Target, the Bacteroidota UPF0102 protein DRI71_00315: MINRKRIGDRGEDNAVNFLLANGYEVLQRNFRFGRGEVDIIAQKSEILVFIEVKTRKNTNYGYPETFLSEPQQERIHLAAEEYVIQNKWQGNIRFDIISILWDADTSNFEHFEDAF

Starting antibody Fv, each chain numbered sequentially: VH: EVQLQESGPSLVKPSQTLSLTCSVTGDSIRVLYISWIRKFPGNKLEYMGYIDDLGDTFYHPSLKSRISITRDTSKNQYYLQLNSVTTEDTATYYCASPQLDVWGAGTTVTVSS VL: DIVLTQSPATLSVTPGDSVSLSCRASQSVGVDLHWYQQKSHESPRLLIKYIKSRHSGIPSRFSGSGSGTDFTLSINSVETEDFGMYFCQQSGDDPKTFGGGTKLEIK

In silico complex, binder last:
């Protein structure tokens, strides 16, 4: 049993597939600690990456910093800090956003590395 | 390092309550939730349920009327109760911390008169 | 409940053979498919998570593949220490479920 998953959230499945296709190892999904939570934890090379997934409708959305409120960022940082402690990670870490923009029957992925 | 150990009776009579304890040692602050899993004779695994770091539980629907998972964070212990057991509850019971990929050694419980 | 059907139930091989173990889900589990090994008198051990991500310390001869409902665990050049039970497990929907297992045994 890796973790608890929210029922019906298939947008995150697409983000996981995107990461796997781009050479990431997916370590854990929906990691939670107290009030902290993060959608995907992955690793590429020697970088541990904490990823939040945002699904947007087909409109002009702003840059990555507008996808997450400060409280959301703090929740992700709390979860990341705990994960680093639990796994005794001593390497680099990074916080990313994957934005999925749905346009009719298609989806477009934008991966914002080091977004927050 | 985190270790998990199950403890409790190895023999329980039908209609009684099976009570097991999962004790956490080592870096116990890292345990965020505990799952209970059992392995029947014949090697079938059943996920029974879990309790998370907020105290919220999930129970397998087939067990929901008879199962209770609780914890005492001050003792670093987690508990499984299974009411009204039958011989079909004979199994090896494991506690596990999935986010750490740590399992207890398991404890075999036989339900027999 | 999502039913995971593993085949074959038993696979008899000689060390050095390469093998594939199948797991089929009754409905899509997305990418939330994991593989465990359990040897006699031991607790389960995580091998592969999220279809193909090897758990730390797992030899590279173990690999996973598949999507949606059809998944495969491959063992390239089986070693004597690999004999035992193999289970797939899904975490995509509650209740979480295990497959019935494949026993890998020496021929």
């Amino acid at each position: 049993m890796i973790n608890r998953k929210r029922i019906g959230d298939r947008g995150e499945d697409n983000a996981v597939n995107f990461l796997l296709a781009n050479g990431y190892e997916v370590l854990q999904r929906n990691f939670r600690f107290g009030r902290g939570e993060v959608d995907i934890i992955a690793q590429k090379s020697e970088i541990l990456v904490f990823i939040e997934v945002k699904t947007r409708k087909n409109t002009n959305y702003g840059y990555p910093e507008t996808f997450l409120s400060e409280p959301q960022q703090e929740r992700i940082h709390l979860a990341a800090e705990e994960y680093v402690i639990q796994n005794k990670w001593q390497g680099n870490i990074r916080f990313d956003i994957i934005s999925i923009l749905w346009d009719a029957d298609t989806s477009n992925f934008e991966h914002f590395e080091d977004a927050f | 390092e985190v270790q998990l150990q199950e403890s409790g009776p190895s023999l329980v009579k039908p209609s009684q309550t099976l009570s097991l304890t999962c004790s956490v040692t080592g870096d116990s602050i890292r345990v965020l939730y505990i799952s209970w899993i059992r392995k029947f004779p014949g090697n079938k695994l059943e996920y029974m349920g879990y309790i998370d770091d907020l105290g919220d539980t999930f129970y397998h629907p087939s067990l929901k009327s008879r199962i209770s998972i609780t914890r005492d964070t001050s003792k670093n212990q987690y508990y499984l109760q299974l009411n009204s057991v039958t011989t079909e509850d004979t199994a090896t019971y494991y506690c596990a911390s999935p986010q750490l990929d740590v399992w207890g050694a398991g404890t075999t419980v036989t339900v027999s008169s | 409940d999502i039913v995971l059907t593993q085949s074959p139930a038993t696979l008899s091989v000689t060390p050095g053979d390469s093998v594939s173990l199948s797991c089929r889900a009754s409905q899509s589990v997305g990418v939330d498919l994991h593989w465990y090994q359990q040897k006699s008198h031991e607790s389960p051990r995580l091998l592969i998570k999220y279809i193909k991500s090897r758990h730390s310390g797992i030899p590279s001869r173990f690999s996973g593949s598949g999507s949606g409902t059809d998944f495969t665990l491959s063992i390239n050049s089986v070693e004597t220490e690999d004999f035992g039970m193999y289970f797939c497990q899904q975490s995509g929907d509650d209740p979480k479920t295990f497959g019935g297992g494949t026993k890998l045994e020496i021929k």

The complexes described here are computer models, so structures and binding outcomes alike are predictions rather than measurements.

## Candidate 1

The heavy-chain substitutions are D to L at position 56, P to K at 98 and L to A at 100, with light-chain D to Q at 93. In the starting parent, P98 rests against target M1 and I2, while the others only graze the target. Might this candidate be expected to bind more poorly?

Yes, far poorer binding is expected. No reliable complex emerges, so contacts cannot explain the loss.

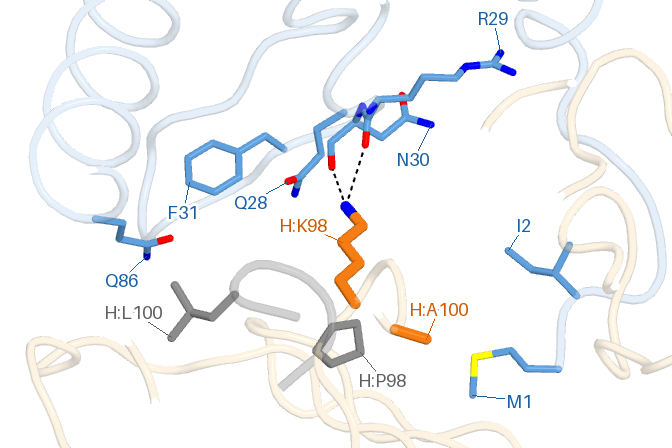
Heavy-chain P to K at 98 and L to A at 100, old side chains gray and new orange, with target M1, I2, Q28–F31 and Q86 in blue. Only one of the repeated predictions is pictured each time, with dashes for its possible hydrogen bonds; the text counts only contacts that most of the models share.

## Candidate 2

The light chain takes S to I at position 91, which brushes target N3, and D to Y at 94, which has no lasting contact. Does this strengthen the predicted hold?

Yes, predicted binding strengthens, and this becomes the parent. Y94 packs against target N3, while I91 finds no steady partner. The binder shifts, and heavy-chain D53 replaces heavy-chain L32 against target F33. Either the new packing or the shift could account for the gain.

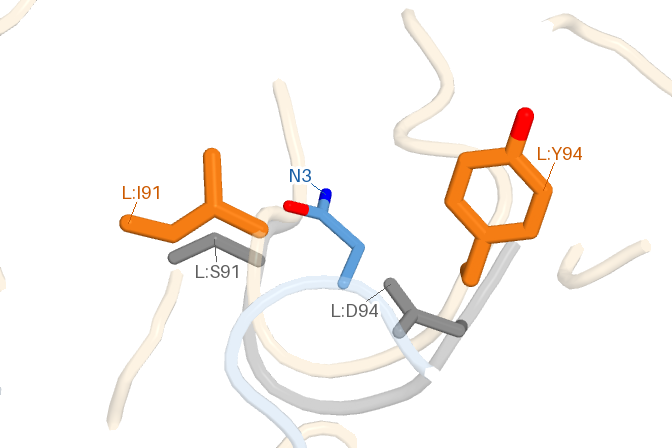
Light-chain S to I at 91 and D to Y at 94, with target N3.

## Candidate 3

The light chain takes Y to W at position 50 and G to R at 92. Y50 lies against target V26, Q28 and R29 and hydrogen-bonds to R29's backbone; G92's backbone bonds to target K5. Would you expect better attachment?

No, it should attach less well. W50 keeps the packing but loses the hydrogen bond. R92 forms a salt bridge with target D13, yet sits near positively charged target R29. Lost bonds and repulsion may both contribute.

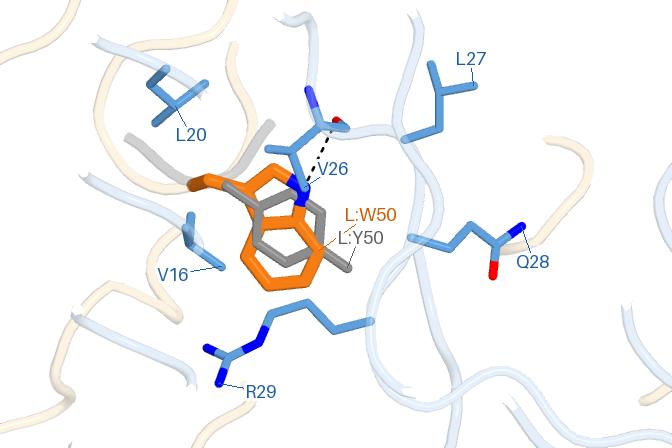
Light-chain Y to W at 50, with target V16, L20 and V26–R29.

## Candidate 4

The light chain takes K to Q at position 52, which touches target L20, and Y back to D at 94, which touches target N3. Might poorer binding be expected?

No; it should bind better, and it becomes the parent. Q52 still meets target L20, while D94 lets go of N3. The heavy-chain P98 backbone gains a hydrogen bond to target Q28. A neutral side chain may suit the nonpolar leucine better than lysine does, though neither substitution is tested alone.

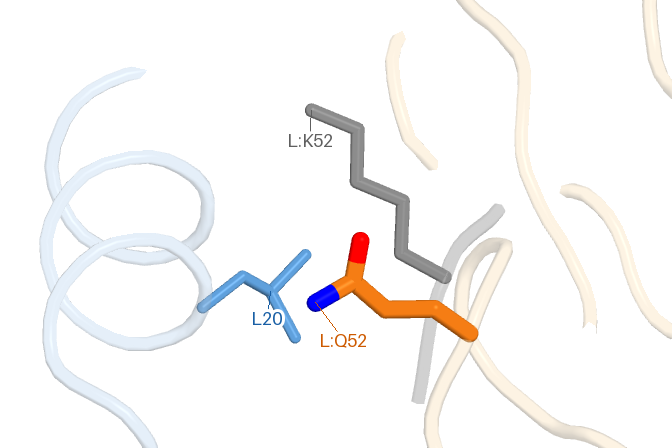
Light-chain K to Q at 52, with target L20.

## Candidate 5

Heavy-chain Q to H at position 99 and D to H at 101 join light-chain G to F at 30 and Q to F at 52. Q99 contacts target Q28, F31 and R32, and D101 bonds to Q28; G30 skims target D13, and Q52 meets L20. Does the modelled grip tighten?

No, predicted binding gets much weaker. Disrupted hydrogen bonding is a possible cause, but there is no dependable structure to check.

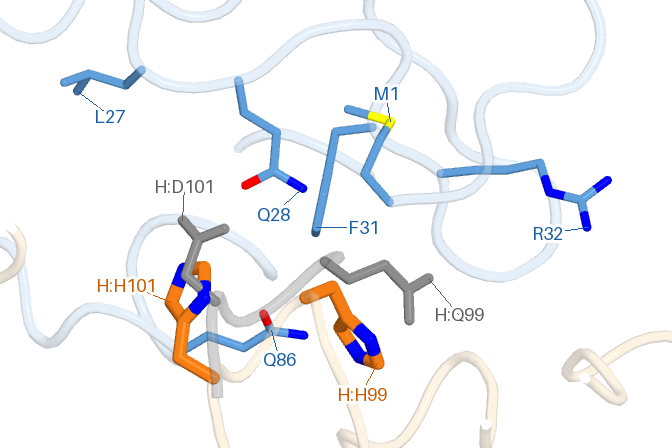
Heavy-chain Q to H at 99 and D to H at 101, with target residues including Q28, F31 and R32.

## Candidate 6

Heavy-chain P to D at position 98 accompanies light-chain K to L at 96. P98's backbone bonds to target Q28, whereas K96 has no regular partner. Can you say whether the binder should attach better?

No, it should attach far less well. L96 reaches target I2, but the binder moves, D98 holds nothing steadily, and heavy-chain Q99 loses its bonds to target Q28 and R32. These losses plausibly outweigh the added packing.

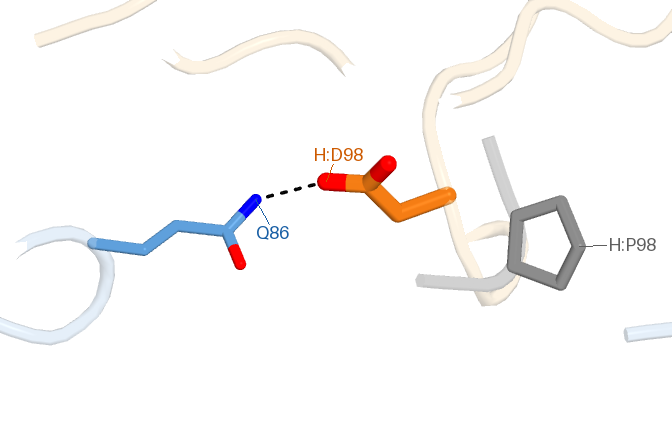
Heavy-chain P to D at 98, with target Q86.

## Candidate 7

The heavy chain takes L to P at position 32, Y to L at 33 and P to D at 98, with light-chain I back to S at 91. Of the old residues, only P98 has a steady contact, with target Q28. Might this candidate bind more poorly?

No; it should bind better, and it becomes the parent. With the binder repositioned, P32 nestles against target F31, F33 and Q86, and L33 against target I2. D98 hydrogen-bonds to target Q28 and, backbone to backbone, to I2; S91 makes only glancing contact. Since D98 also appears in candidate 6, the gain probably depends on the combination, perhaps through better coverage of nonpolar side chains.

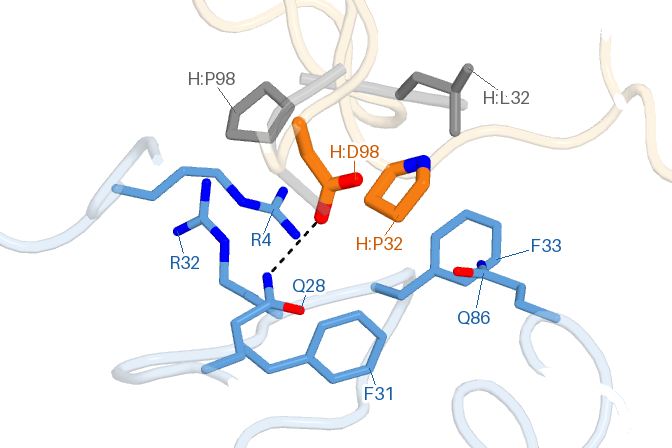
Heavy-chain P to D at 98 and L to P at 32, with target R4, Q28, F31–F33 and Q86.

## Candidate 8

Heavy-chain D to W at position 52 and L to I at 100 join light-chain V to H at 31 and Y to Q at 50. On the target, D52 pairs with R4, L100 touches M1 and I2, V31 meets V16, and Y50 covers M1 and V26–R29. Does this strengthen the predicted hold?

No, computed binding is far weaker, with no trustworthy placement. Removing a salt bridge and a broad aromatic contact together may be responsible.

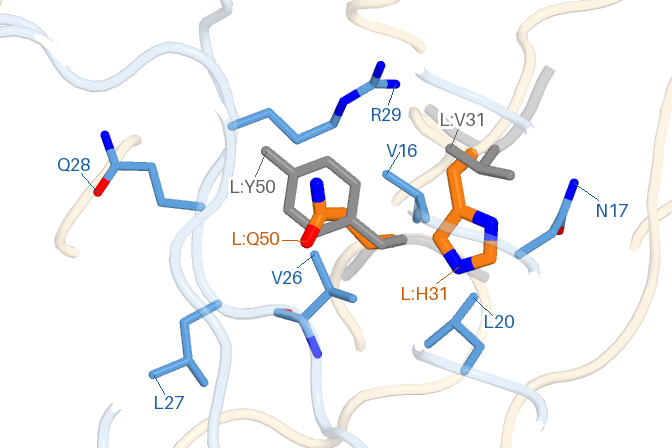
Light-chain Y to Q at 50 and V to H at 31, overlaid on the parent's pose, with target V16, N17, L20 and V26–R29.

## Candidate 9

The heavy chain takes D to E at position 27, which forms a salt bridge with target K88, and D to R at 56, which lacks a stable contact. Would you predict better attachment?

No, it should attach about as before, so the parent stays. E27 keeps the bridge and adds packing against K88, while R56 sits near target R4 and R32. Repulsion might offset a small gain, or both effects may be minor.

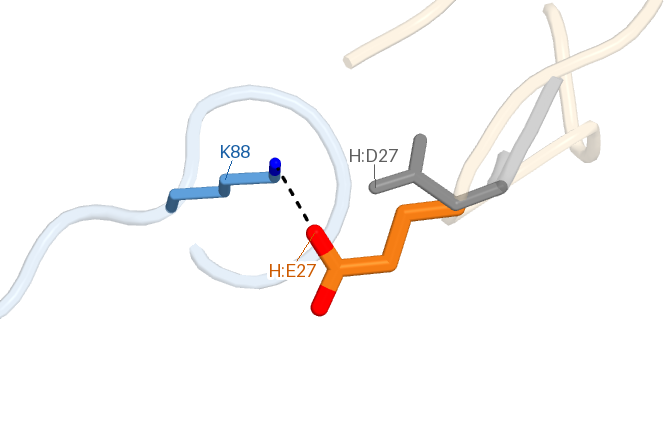
Heavy-chain D to E at 27, with target K88.

## Candidate 10

Heavy-chain P to A at position 32 and D to N at 53 accompany light-chain I to T at 51 and K to L at 96. P32 touches target F31, F33 and Q86; D53 touches target F33 and bonds to G34's backbone. The light-chain pair makes little contact. Might weaker binding be expected?

Yes, much weaker binding is expected. A32 and N53 retain only target F33, and neither new light-chain residue engages. Reduced coverage of the aromatic patch is a likely contributor.

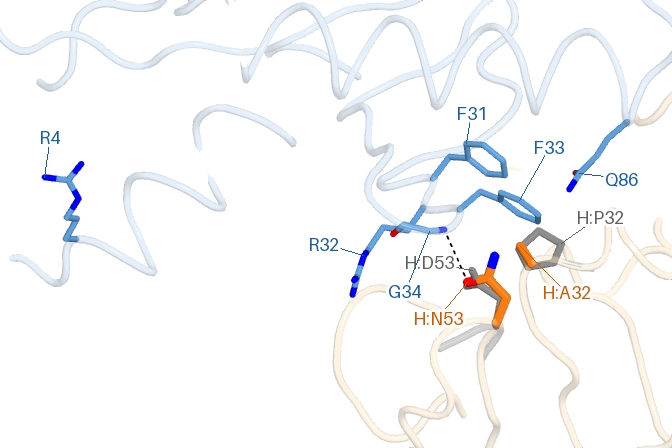
Heavy-chain P to A at 32 and D to N at 53, with target R4, F31–G34 and Q86.

## Candidate 11

The heavy chain takes D to W at position 27, R to F at 30 and D to E at 52, where the old residues form salt bridges with target K88, E82 and R4, respectively. The light chain takes D to Y at 94, which grazes target R6. Does the modelled hold improve?

No, predicted binding falls sharply, and no convincing complex forms. Aromatic rings cannot supply salt bridges, which may explain part of the loss.

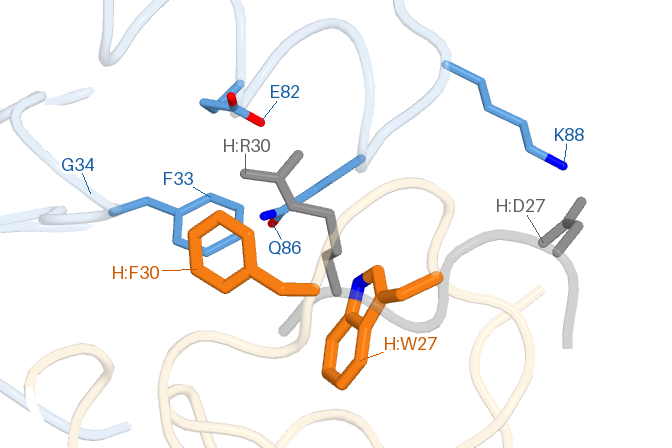
Heavy-chain R to F at 30 and D to W at 27, overlaid on the parent's pose, with target F33, G34, E82, Q86 and K88.

## Candidate 12

Heavy-chain P to W at position 32 comes with light-chain R to A at 54. P32 sits against target F31, F33 and Q86, while R54 scarcely reaches target E25. Can you say whether attachment should improve?

No, it should be far worse. W32 contacts target R32 instead, A54 has no steady partner, and heavy-chain D98 loses its bonds to target I2 and Q28. Tryptophan may be too bulky for proline's place.

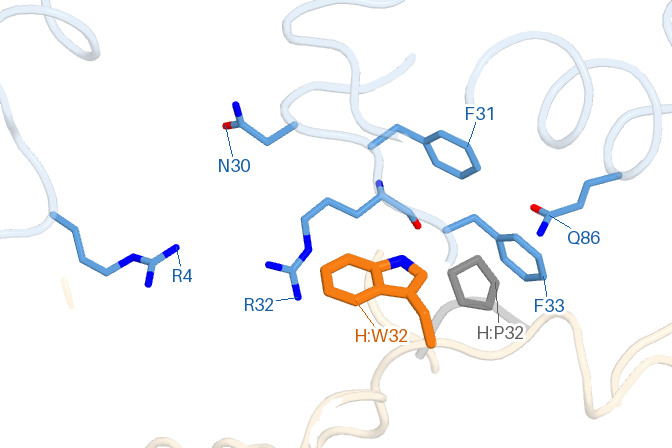
Heavy-chain P to W at 32, with target R4, N30–F33 and Q86.

## Candidate 13

Heavy-chain S to N at position 28 and D to S at 56, both without lasting contacts, join light-chain D to E at 32 and S to R at 53. D32 pairs with target R10 and R29; S53 touches target E25 and bonds to V26's backbone. Might this candidate bind more poorly?

Yes, far poorer binding is expected. R53 gains a salt bridge to target E25 but loses the backbone bond, and E32 keeps target R29 but loses R10. Heavy-chain D27 also parts from target K88. The shorter light-chain residues may fit this surface better.

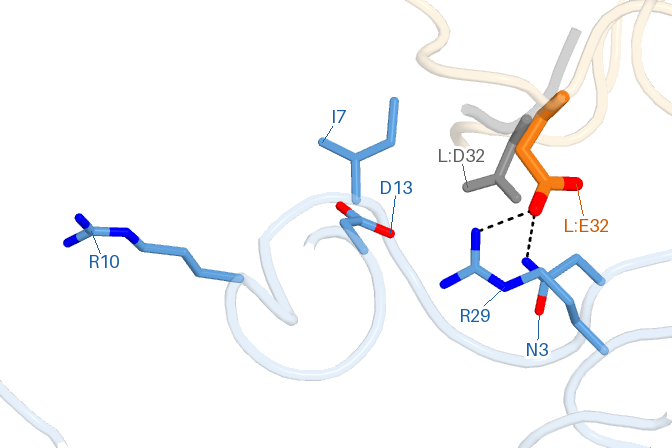
Light-chain D to E at 32, with target N3, I7, R10, D13 and R29.

## Candidate 14

Heavy-chain S to Y at position 28 and D to E at 53 accompany light-chain Q to D at 52 and D to G at 94. D53 contacts target F33 and G34, Q52 meets target L20, and the others make little contact. Does this tighten the predicted grip?

No, predicted binding gets much weaker. A charge beside target L20 may be unfavorable, but the complex is too uncertain to show a cause.

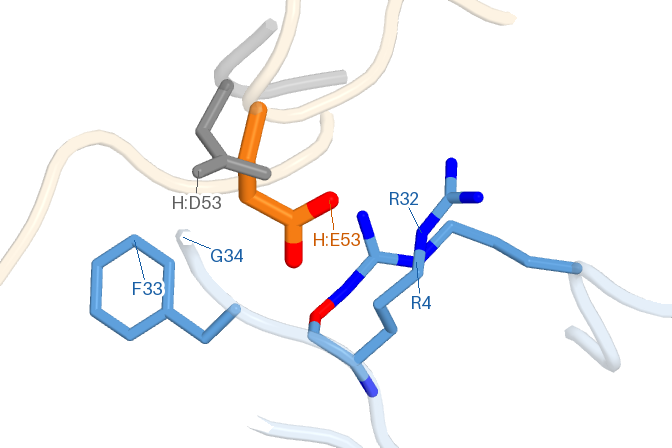
Heavy-chain D to E at 53, overlaid on the parent's pose, with target R4 and R32–G34.

## Candidate 15

The heavy chain takes L to V at position 33, which touches target I2, and D to L at 98, which bonds to target I2 and Q28. Would you expect better attachment?

No, it should attach about as before, and the parent stays. V33 meets target R4, while L98 lies against target M1 and I2. Nonpolar packing may compensate for the lost hydrogen bonds.

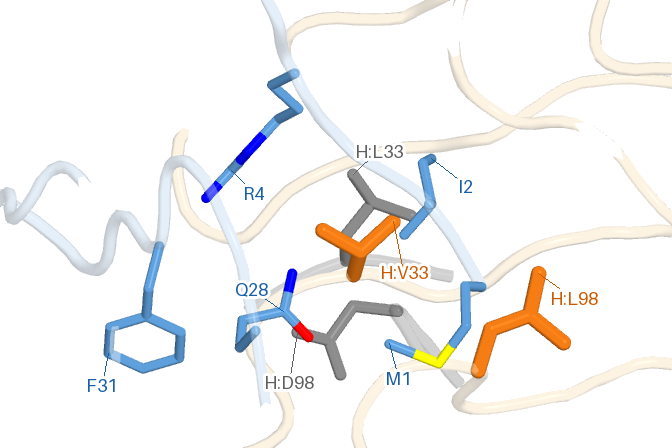
Heavy-chain D to L at 98 and L to V at 33, with target M1, I2, R4, Q28 and F31.

## What the predictions favor

Candidate 7 is the best overall, with a confidently modelled interface and far better predicted binding than the start. It carries heavy-chain P32, L33 and D98 and light-chain Q52.

Final design: VH: EVQLQESGPSLVKPSQTLSLTCSVTGDSIRVPLISWIRKFPGNKLEYMGYIDDLGDTFYHPSLKSRISITRDTSKNQYYLQLNSVTTEDTATYYCASDQLDVWGAGTTVTVSS VL: DIVLTQSPATLSVTPGDSVSLSCRASQSVGVDLHWYQQKSHESPRLLIKYIQSRHSGIPSRFSGSGSGTDFTLSINSVETEDFGMYFCQQSGDDPKTFGGGTKLEIK

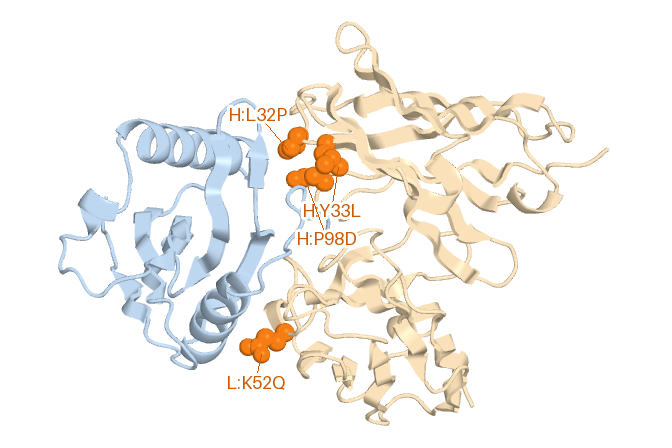
The final complex, target pale blue and binder pale orange, with side chains that differ from the start as orange spheres.

The predictions favor enclosing target M1 and I2 with nonpolar and aromatic side chains, including heavy-chain L33, Y47, Y50 and L100. Heavy-chain Q99 adds hydrogen bonds to target M1 and Q28. Heavy-chain position 98 can offer aspartate's bonds or, alongside V33, leucine's packing.

Target F31 and F33 appear to suit a compact proline at heavy-chain 32, with heavy-chain D53 bonding to neighboring target G34. Along target V26–R29, the models favor light-chain Y50 and S53, which bond to the backbone, with neutral light-chain Q52 beside target L20.

Complementary charges complete the modelled interface: heavy-chain D27, R30 and D52 face target K88, E82 and R4, and light-chain D32 faces target R10 and R29.

The predictions discourage trading those charges for aromatics, putting alanine or tryptophan at heavy-chain 32, replacing light-chain Y50, or lengthening light-chain D32 and S53. Each caution is an inference from substitutions made in groups.